Side-chain swaps in a nanobody against a DUF1330 domain-containing protein

The target, a DUF1330 domain-containing protein: MPLTFLLIARLPEGGAEAFDAYEDAVLPLLAEYGGRLERRVRSLDNRTEAHLVGFPGEQEFEAYRNDPRRAEHAHLLDRSGAAVELLPVRDLTSRNPPSGR

The starting nanobody, numbered sequentially along its chain: QVQLQESGGGLEQPGGSLRLSCATSGVDLSSRDTGWYRQAPGKQRELVATFFIAGLTLYADFVEGRFTISRDNAKNTVYLQMNGLRPEDTAVYYCHADRWGAARGDDWSYWGQGTQVTVSS

Backbone model:
Amino acid sequence: MPLTFLLIARLPEGGAEAFDAYEDAVLPLLAEYGGRLERRVRSLDNRTEAHLVGFPGEQEFEAYRNDPRRAEHAHLLDRSGAAVELLPVRDLTSRNPPSGR
Amino acid sequence: QVQLQESGGGLEQPGGSLRLSCATSGVDLSSRDTGWYRQAPGKQRELVATFFIAGLTLYADFVEGRFTISRDNAKNTVYLQMNGLRPEDTAVYYCHADRWGAARGDDWSYWGQGTQVTVSS
């Protein structure tokens, strides 16, 4: 069953550089598990980042989560000071108002 | 030092029930996604259920509504209530604590040592 997650990262002042290095290393791994980075945004003050990420199913999500290459870069995440939360979410795009012209 | 200790496994009949417990120390489970995995001999470890920090839950498709994960923050313990047991549920069940992109290196993930669940055929 396809899954969608919302990731929210809170960054302390000065943490964005290390967080970017972490993201550069781990986000490409998503594709190996059929993961899709559907949207990635960051607040203009560099203190909040959000991802919408899709996976084909629960086992692919957990395989990505447990990939040792992500753990190998944990020092970058630690240095960034980021606080990260992951929420399973429902995609409500089909309930959006119709687009304008 | 972080310790995750599973208990509650054992031998059961098809259709029976077991309740697994994972007592933890050295880490606050309310600050972690927690969950249960299983591994049968010769097979890859697979997700059974996840309890996210916010209290949302996710189950593998094979659970089919038979298992329920829960967390007692006061006891720093996560549970798996297993009903409608089948022979194919036979495996070692592992407790796991993780945070997606955790901020501390050696806090990335923690595994328990496992508890055996055997369902007779």

All structures were computed, and each change in binding reflects how a structure prediction model rated the variant's interface, not a measurement.

The first variant changed phenylalanine 52 to leucine and isoleucine 53 to leucine, both in the binder's CDR2. The calculation strongly disfavored it. In the parent, the starting design, Phe52 lay against the target's Phe5, Phe61, Leu86 and Pro88, while Ile53 had no lasting contact. The variant could not be placed reliably. Losing the ring from that hydrophobic patch was the likelier cause, although the swaps came together.

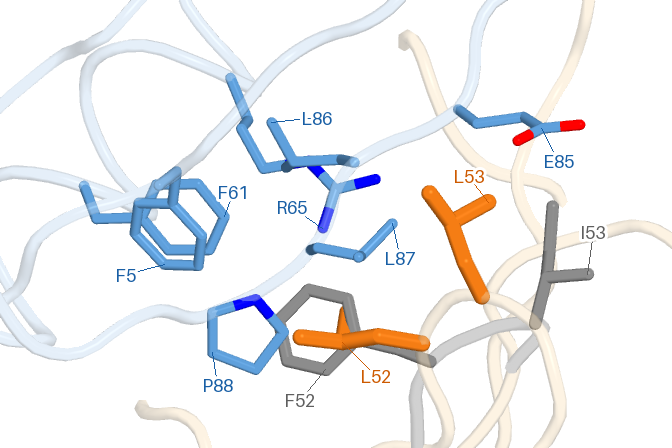
Phenylalanine 52 and isoleucine 53 to leucine near target Phe5, Phe61 and Leu86, with old side chains gray, new ones orange and target residues blue. Dashes in these pictures mark polar contacts in a single prediction; only those that persist from model to model count as bonds in the text.

Phenylalanine 52 to tyrosine, paired with alanine 103 to phenylalanine in CDR3, was predicted to impair binding severely. Ala103 had only grazed the target's Leu77 and Asp78, and the variant had no dependable model. A hydroxyl in the hydrophobic patch or a bulky ring on the loop could each have been responsible.

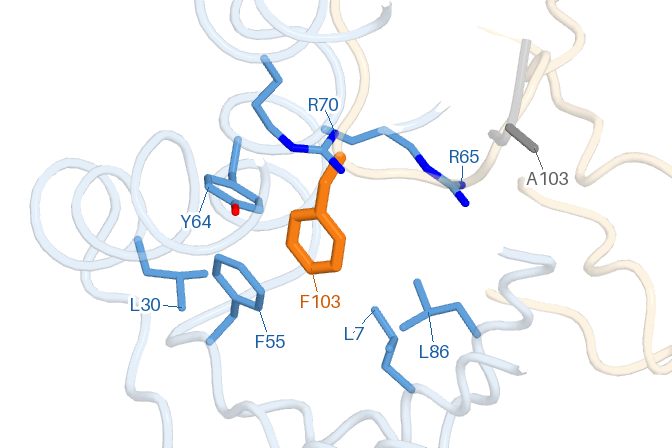
Alanine 103 to phenylalanine, with the variant laid onto the parent's pose, showing target Leu7, Tyr64, Arg65 and Leu86.

Next came two CDR3 swaps, glycine 101 to leucine and alanine 103 to proline, which were computed to be unfavorable. Gly101 had brushed the target's Tyr22, Arg70, Leu77 and Val84, and the variant's placement was uncertain. Both swaps restrict the backbone, so the loop may have lost a shape it needed.

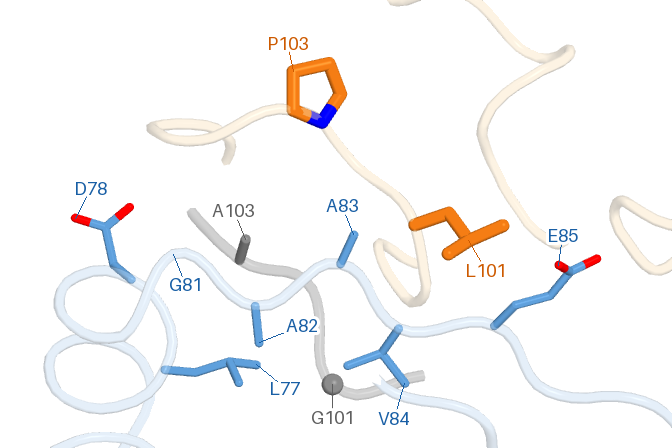
Glycine 101 to leucine and alanine 103 to proline, with the variant laid onto the parent's pose, near target Leu77, Asp78 and Val84.

Tryptophan 108 to leucine, late in CDR3, was predicted to destabilize the complex. The tryptophan had rested on Arg70, Ala71 and Ala74 of a target helix. With leucine the model found no convincing arrangement, leaving no new contacts to explain the result.

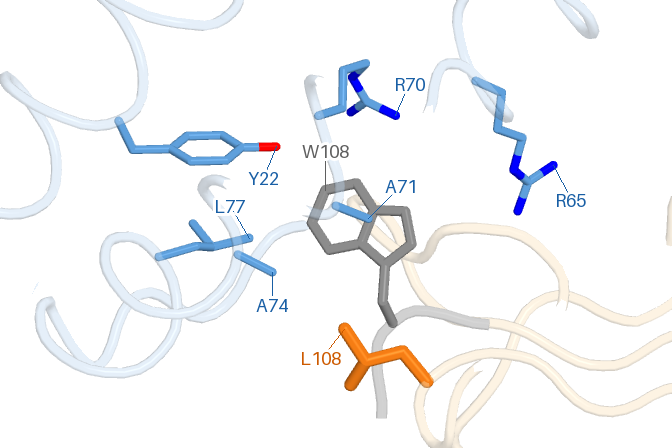
Tryptophan 108 to leucine beside target Arg70, Ala71 and Ala74.

Phenylalanine 52 to leucine, now on its own, was strongly disfavored by the calculation. Again the binder could not be positioned with confidence, so this swap sufficed without any change at 53. Leucine is hydrophobic too, which suggested that the target's Phe5, Phe61, Leu86 and Pro88 called for the breadth and flat face of a ring.

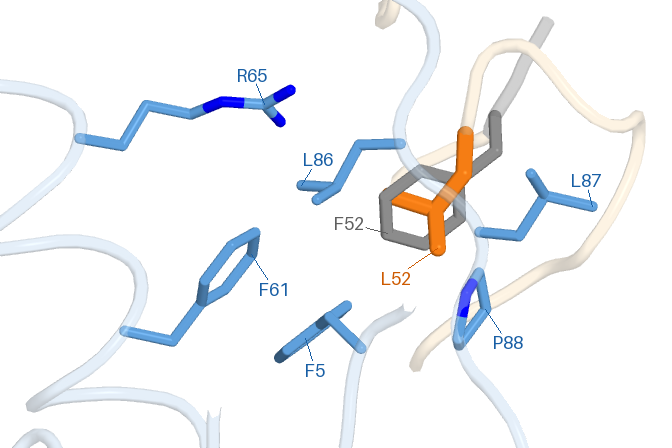
Phenylalanine 52 to leucine, with the variant laid onto the parent's pose, near target Phe5, Phe61, Leu86 and Pro88.

Changing leucine 58 to lysine in CDR2 was computed to be highly unfavorable. Leu58 had covered the target's Leu3 and Phe61, extending the hydrophobic contact made by the binder's Phe52. No trustworthy complex emerged, plausibly because a charged amine is costly to bury against such residues.

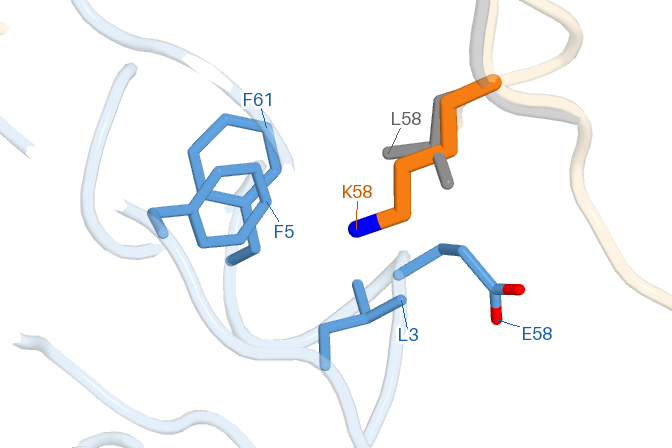
Leucine 58 to lysine, with the variant laid onto the parent's pose, near target Leu3, Glu58 and Phe61.

Isoleucine 53 to arginine together with alanine 54 to serine, in CDR2, was predicted to improve binding. Where isoleucine had found no regular partner, arginine hydrogen-bonded to the backbone of the target's Val84. Ser54, like the alanine before it, only skimmed the target's Glu85 and Leu87. Polar residues may have suited this rim of the interface, but neither swap could be credited alone. This variant became the parent.

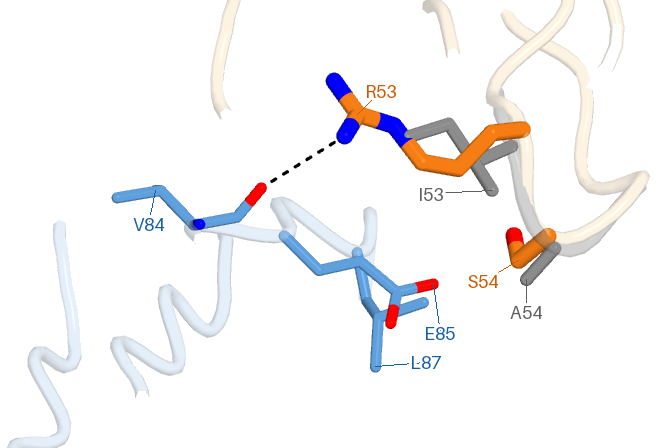
Isoleucine 53 to arginine and alanine 54 to serine beside target Val84, Glu85 and Leu87.

The calculation favored the following swap, aspartate 98 to tyrosine in CDR3. Aspartate had lain against the target's Arg65 and formed a salt bridge with it. Tyrosine gave up the bridge, kept the packing and reached the target's Arg70 with a hydrogen bond, while the binder's Trp108 gained contact with target Tyr22. A ring that lies along one arginine and reaches another apparently outweighed the charge pair, perhaps because the binder's Asp33 already offered Arg65 one. Tyr98 was carried into the new parent.

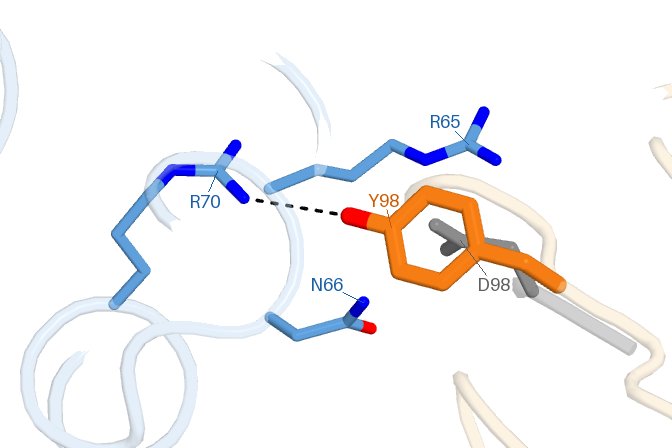
Aspartate 98 to tyrosine among target Arg65, Asn66 and Arg70.

Tyrosine 98 to asparagine was predicted to impair binding. Asparagine still met the target's Arg65, but hydrogen-bonded to its Asn66 instead of Arg70. Elsewhere, binder Arg99 gained a salt bridge to target Asp78 and binder Trp108 a hydrogen bond to the Arg65 backbone. However, binder Trp100 left target Val84, and Trp108 left target Tyr22 and Leu77. The added polar contacts seemingly did not repay the lost ring and packing.

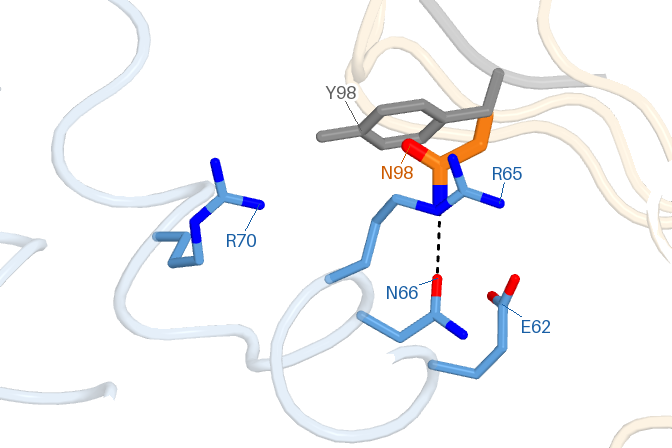
Tyrosine 98 to asparagine near target Arg65, Asn66 and Arg70.

With phenylalanine 52 to proline, the complex was predicted to be greatly destabilized. The parent's ring sat on the target's Phe5, Phe61 and Pro88, whereas the variant had no reliable placement. Proline, like leucine, probably could not fill that space, and it may also have distorted the binder's backbone.

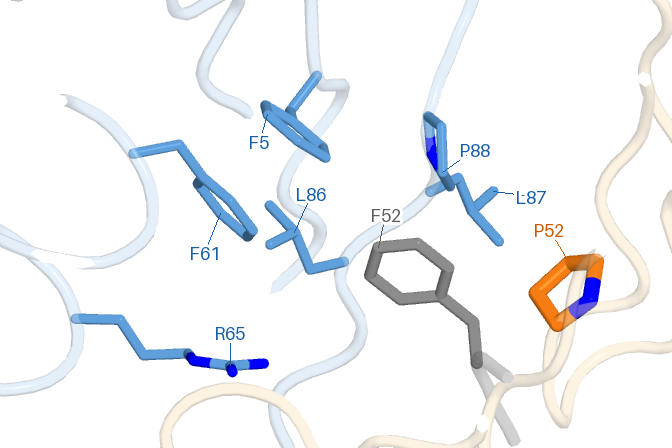
Phenylalanine 52 to proline facing target Phe5, Phe61 and Pro88.

Threonine 50 to tyrosine, at the start of CDR2, was disfavored by the calculation. Threonine had hydrogen-bonded to the target's Glu62, and tyrosine instead leaned on and hydrogen-bonded to its Arg65. The binder also lost Tyr37's bond to target Asn66, Ala60's contact with target Glu58 and Trp108's with target Leu77. The larger side chain seemed to unsettle its neighbors, and the parent was kept.

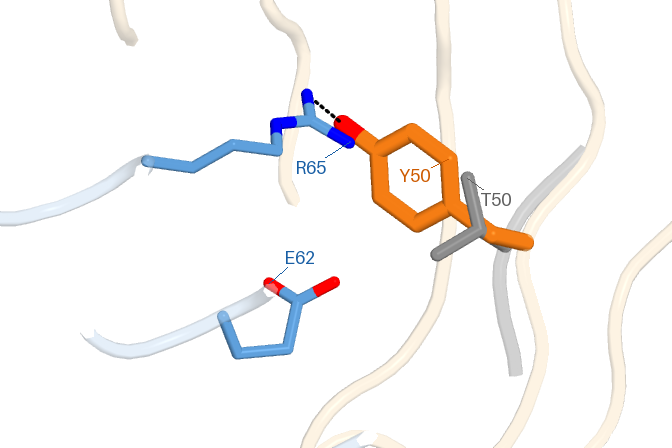
Threonine 50 to tyrosine beside target Glu62 and Arg65.

Arginine 53 to phenylalanine was computed to be unfavorable. In this parent, the arginine lay along the target's Glu85 and formed a salt bridge with it. Phenylalanine kept only the packing, and the binder's Leu56 lost contact with target Leu87. The missing charge or the placing of a bulky nonpolar ring beside a carboxylate could have accounted for this.

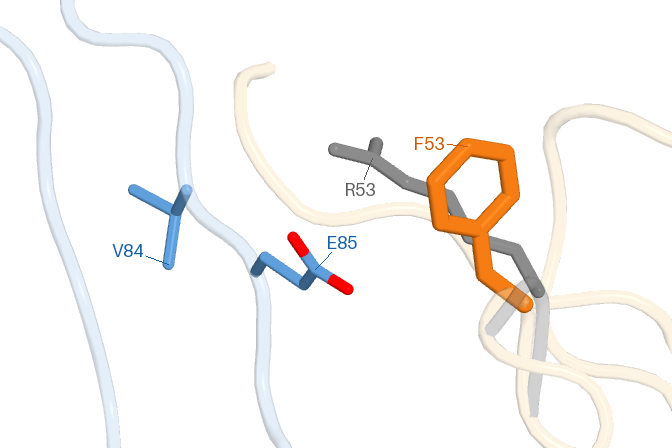
Arginine 53 to phenylalanine next to target Val84 and Glu85.

Tryptophan 108 to isoleucine was predicted to stabilize the complex. Tryptophan had by now been touching the target's Tyr22, Ala74 and Leu77, while isoleucine touched its Ala71. The binder's Leu56 lost target Leu87, but His96 gained a hydrogen bond to target Asn66, Arg99 a salt bridge to target Asp78, and Ala102 packing on that same aspartate. The benefit may have come from CDR3 settling differently. Smaller size alone was no explanation, since leucine had been disfavored here, and either isoleucine's branching or the changed parent could have mattered. This variant became the parent.

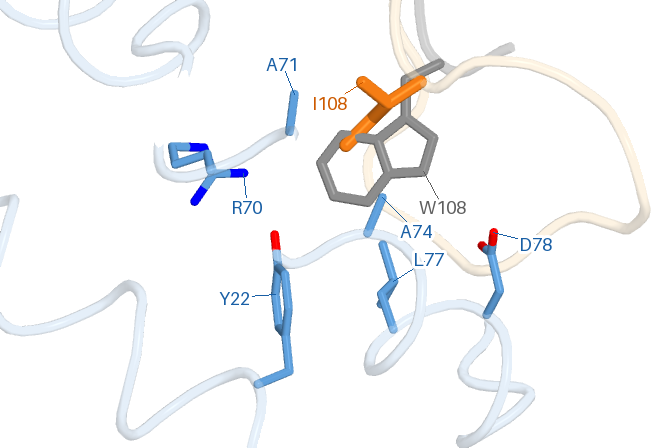
Tryptophan 108 to isoleucine near target Tyr22, Ala71, Ala74 and Leu77.

Aspartate 33 to arginine, in CDR1, was predicted to impair binding drastically. Asp33 had formed a salt bridge with the target's Arg65, and the variant could not be modelled with confidence. The swap probably turned attraction into repulsion while adding bulk, just where the binder had already given up Asp98.

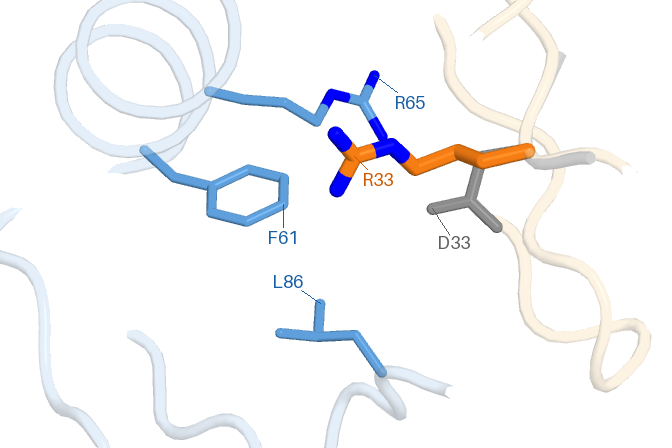
Aspartate 33 to arginine, with the variant laid onto the parent's pose, near target Phe61, Arg65 and Leu86.

Alanine 103 to proline, this time alone, was disfavored by the calculation. The backbone of Ala103 had hydrogen-bonded to the target's Asp78, while proline held no persistent contact. The binder's Ala102 also came away from target Asp78 and Gly81, although Leu56 regained target Leu87. Proline has no backbone NH to donate, which likely loosened the tip of the loop.

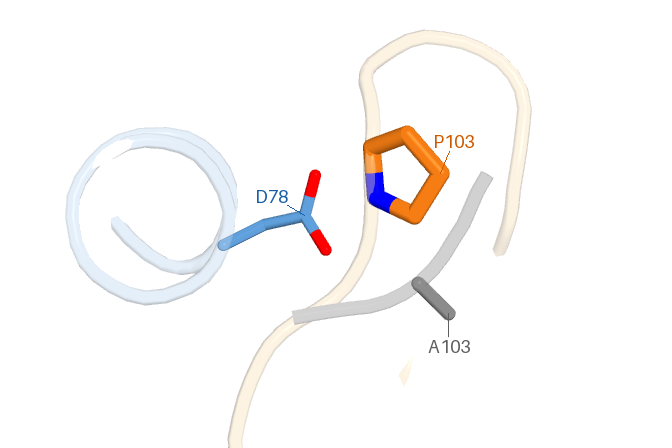
Alanine 103 to proline near target Asp78, with the old binder laid onto the new pose.

Arginine 53 to alanine was predicted to leave binding essentially unchanged. In this parent, the arginine only grazed the target's Val84 and Glu85. Alanine made no stable contact, and the binder's Leu56 returned to target Leu87. The charge thus appeared dispensable here, hinting that phenylalanine's earlier penalty owed more to its ring. The parent, with Arg53, was retained.

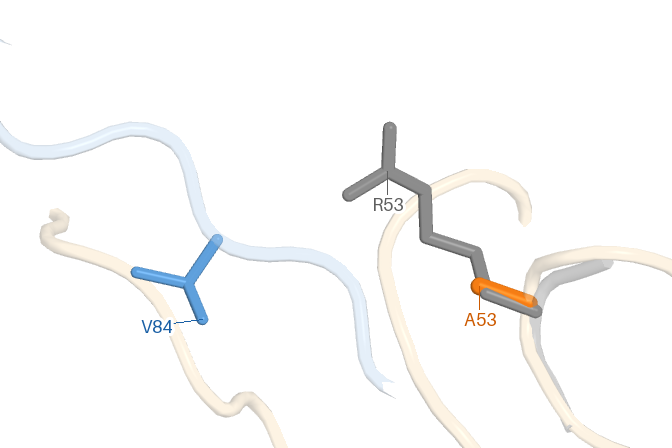
Arginine 53 to alanine beside target Val84.

Tyrosine 98 to glutamine was computed to be very unfavorable. Glutamine stayed against the target's Arg65 and hydrogen-bonded to its backbone, but lost the bond to target Arg70. The binder's Ala102 left target Asp78 and Gly81, and Trp100 traded target Phe61 for Leu7. New contacts from binder Asp33 to target Arg65 and from binder Asp61 to the target's Met1 backbone did not compensate. As with asparagine, an amide seemed unable to replace tyrosine's ring and reach.

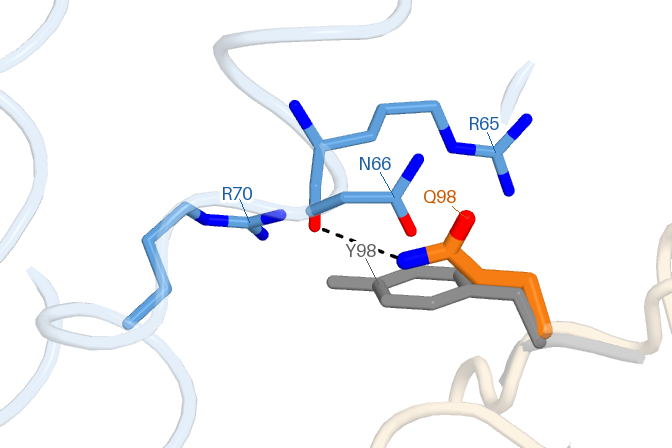
Tyrosine 98 to glutamine among target Arg65, Asn66 and Arg70.

Threonine 50 to methionine, combined with glycine 101 to leucine, was predicted to destabilize the complex greatly. Methionine gave up the hydrogen bond to the target's Glu62 and lay against its Phe61 and Arg65. Leu101 pressed on the target's Ala82 and Ala83, where glycine had only lightly met the surface. Binder Tyr37 lost target Asn66, binder Leu58 lost target Glu58, and binder Trp100 again traded target Phe61 for Leu7. The polar losses echoed tyrosine at 50, but the two swaps could not be separated.

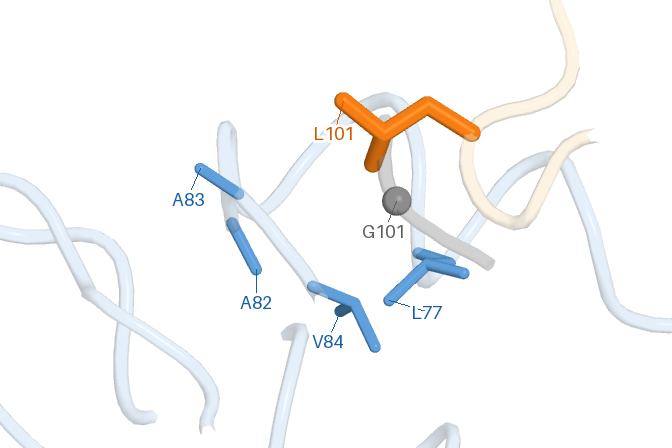
Glycine 101 to leucine near target Leu77, Ala82, Ala83 and Val84.

The best design therefore carried isoleucine 53 to arginine, alanine 54 to serine, aspartate 98 to tyrosine and tryptophan 108 to isoleucine. Its interface was modelled with confidence, and it was predicted to bind far better than the start.

Its sequence: QVQLQESGGGLEQPGGSLRLSCATSGVDLSSRDTGWYRQAPGKQRELVATFFRSGLTLYADFVEGRFTISRDNAKNTVYLQMNGLRPEDTAVYYCHAYRWGAARGDDISYWGQGTQVTVSS

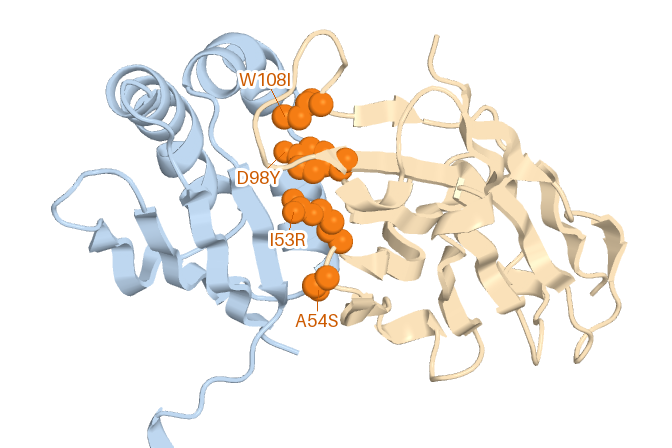
The whole final complex, with the target pale blue, the binder pale orange and the side chains that differ from the start as orange spheres.

For this target, the predictions favored a hydrophobic core, with the binder's Phe52 on target Phe5, Phe61, Leu86 and Pro88, and a nonpolar Leu58 on target Leu3. The binder's Trp100, never swapped, covered target Phe61, Val84 and Leu86 alongside them. Next to this core they favored specific polar partners: an acid at binder position 33 for target Arg65, a small hydroxyl at 50 for target Glu62, and tyrosine at 98 to lie on target Arg65 and reach Arg70. The framework's Tyr37 bonded to target Glu62 and Asn66 in the same region.

Further along CDR3, the calculation favored isoleucine at 108 against target Ala71, and a loop tip whose backbone could bond to target Asp78 and Ala82. Position 53 accepted arginine or alanine. The changes to avoid, by these predictions, were leucine or proline at 52, a positive charge at 33 or 58, tyrosine at 50, phenylalanine at 53, an amide at 98 and proline at 103. Leucine at 108 was disfavored on the starting design, while leucine at 101 was disfavored only in paired swaps and remained a suspect.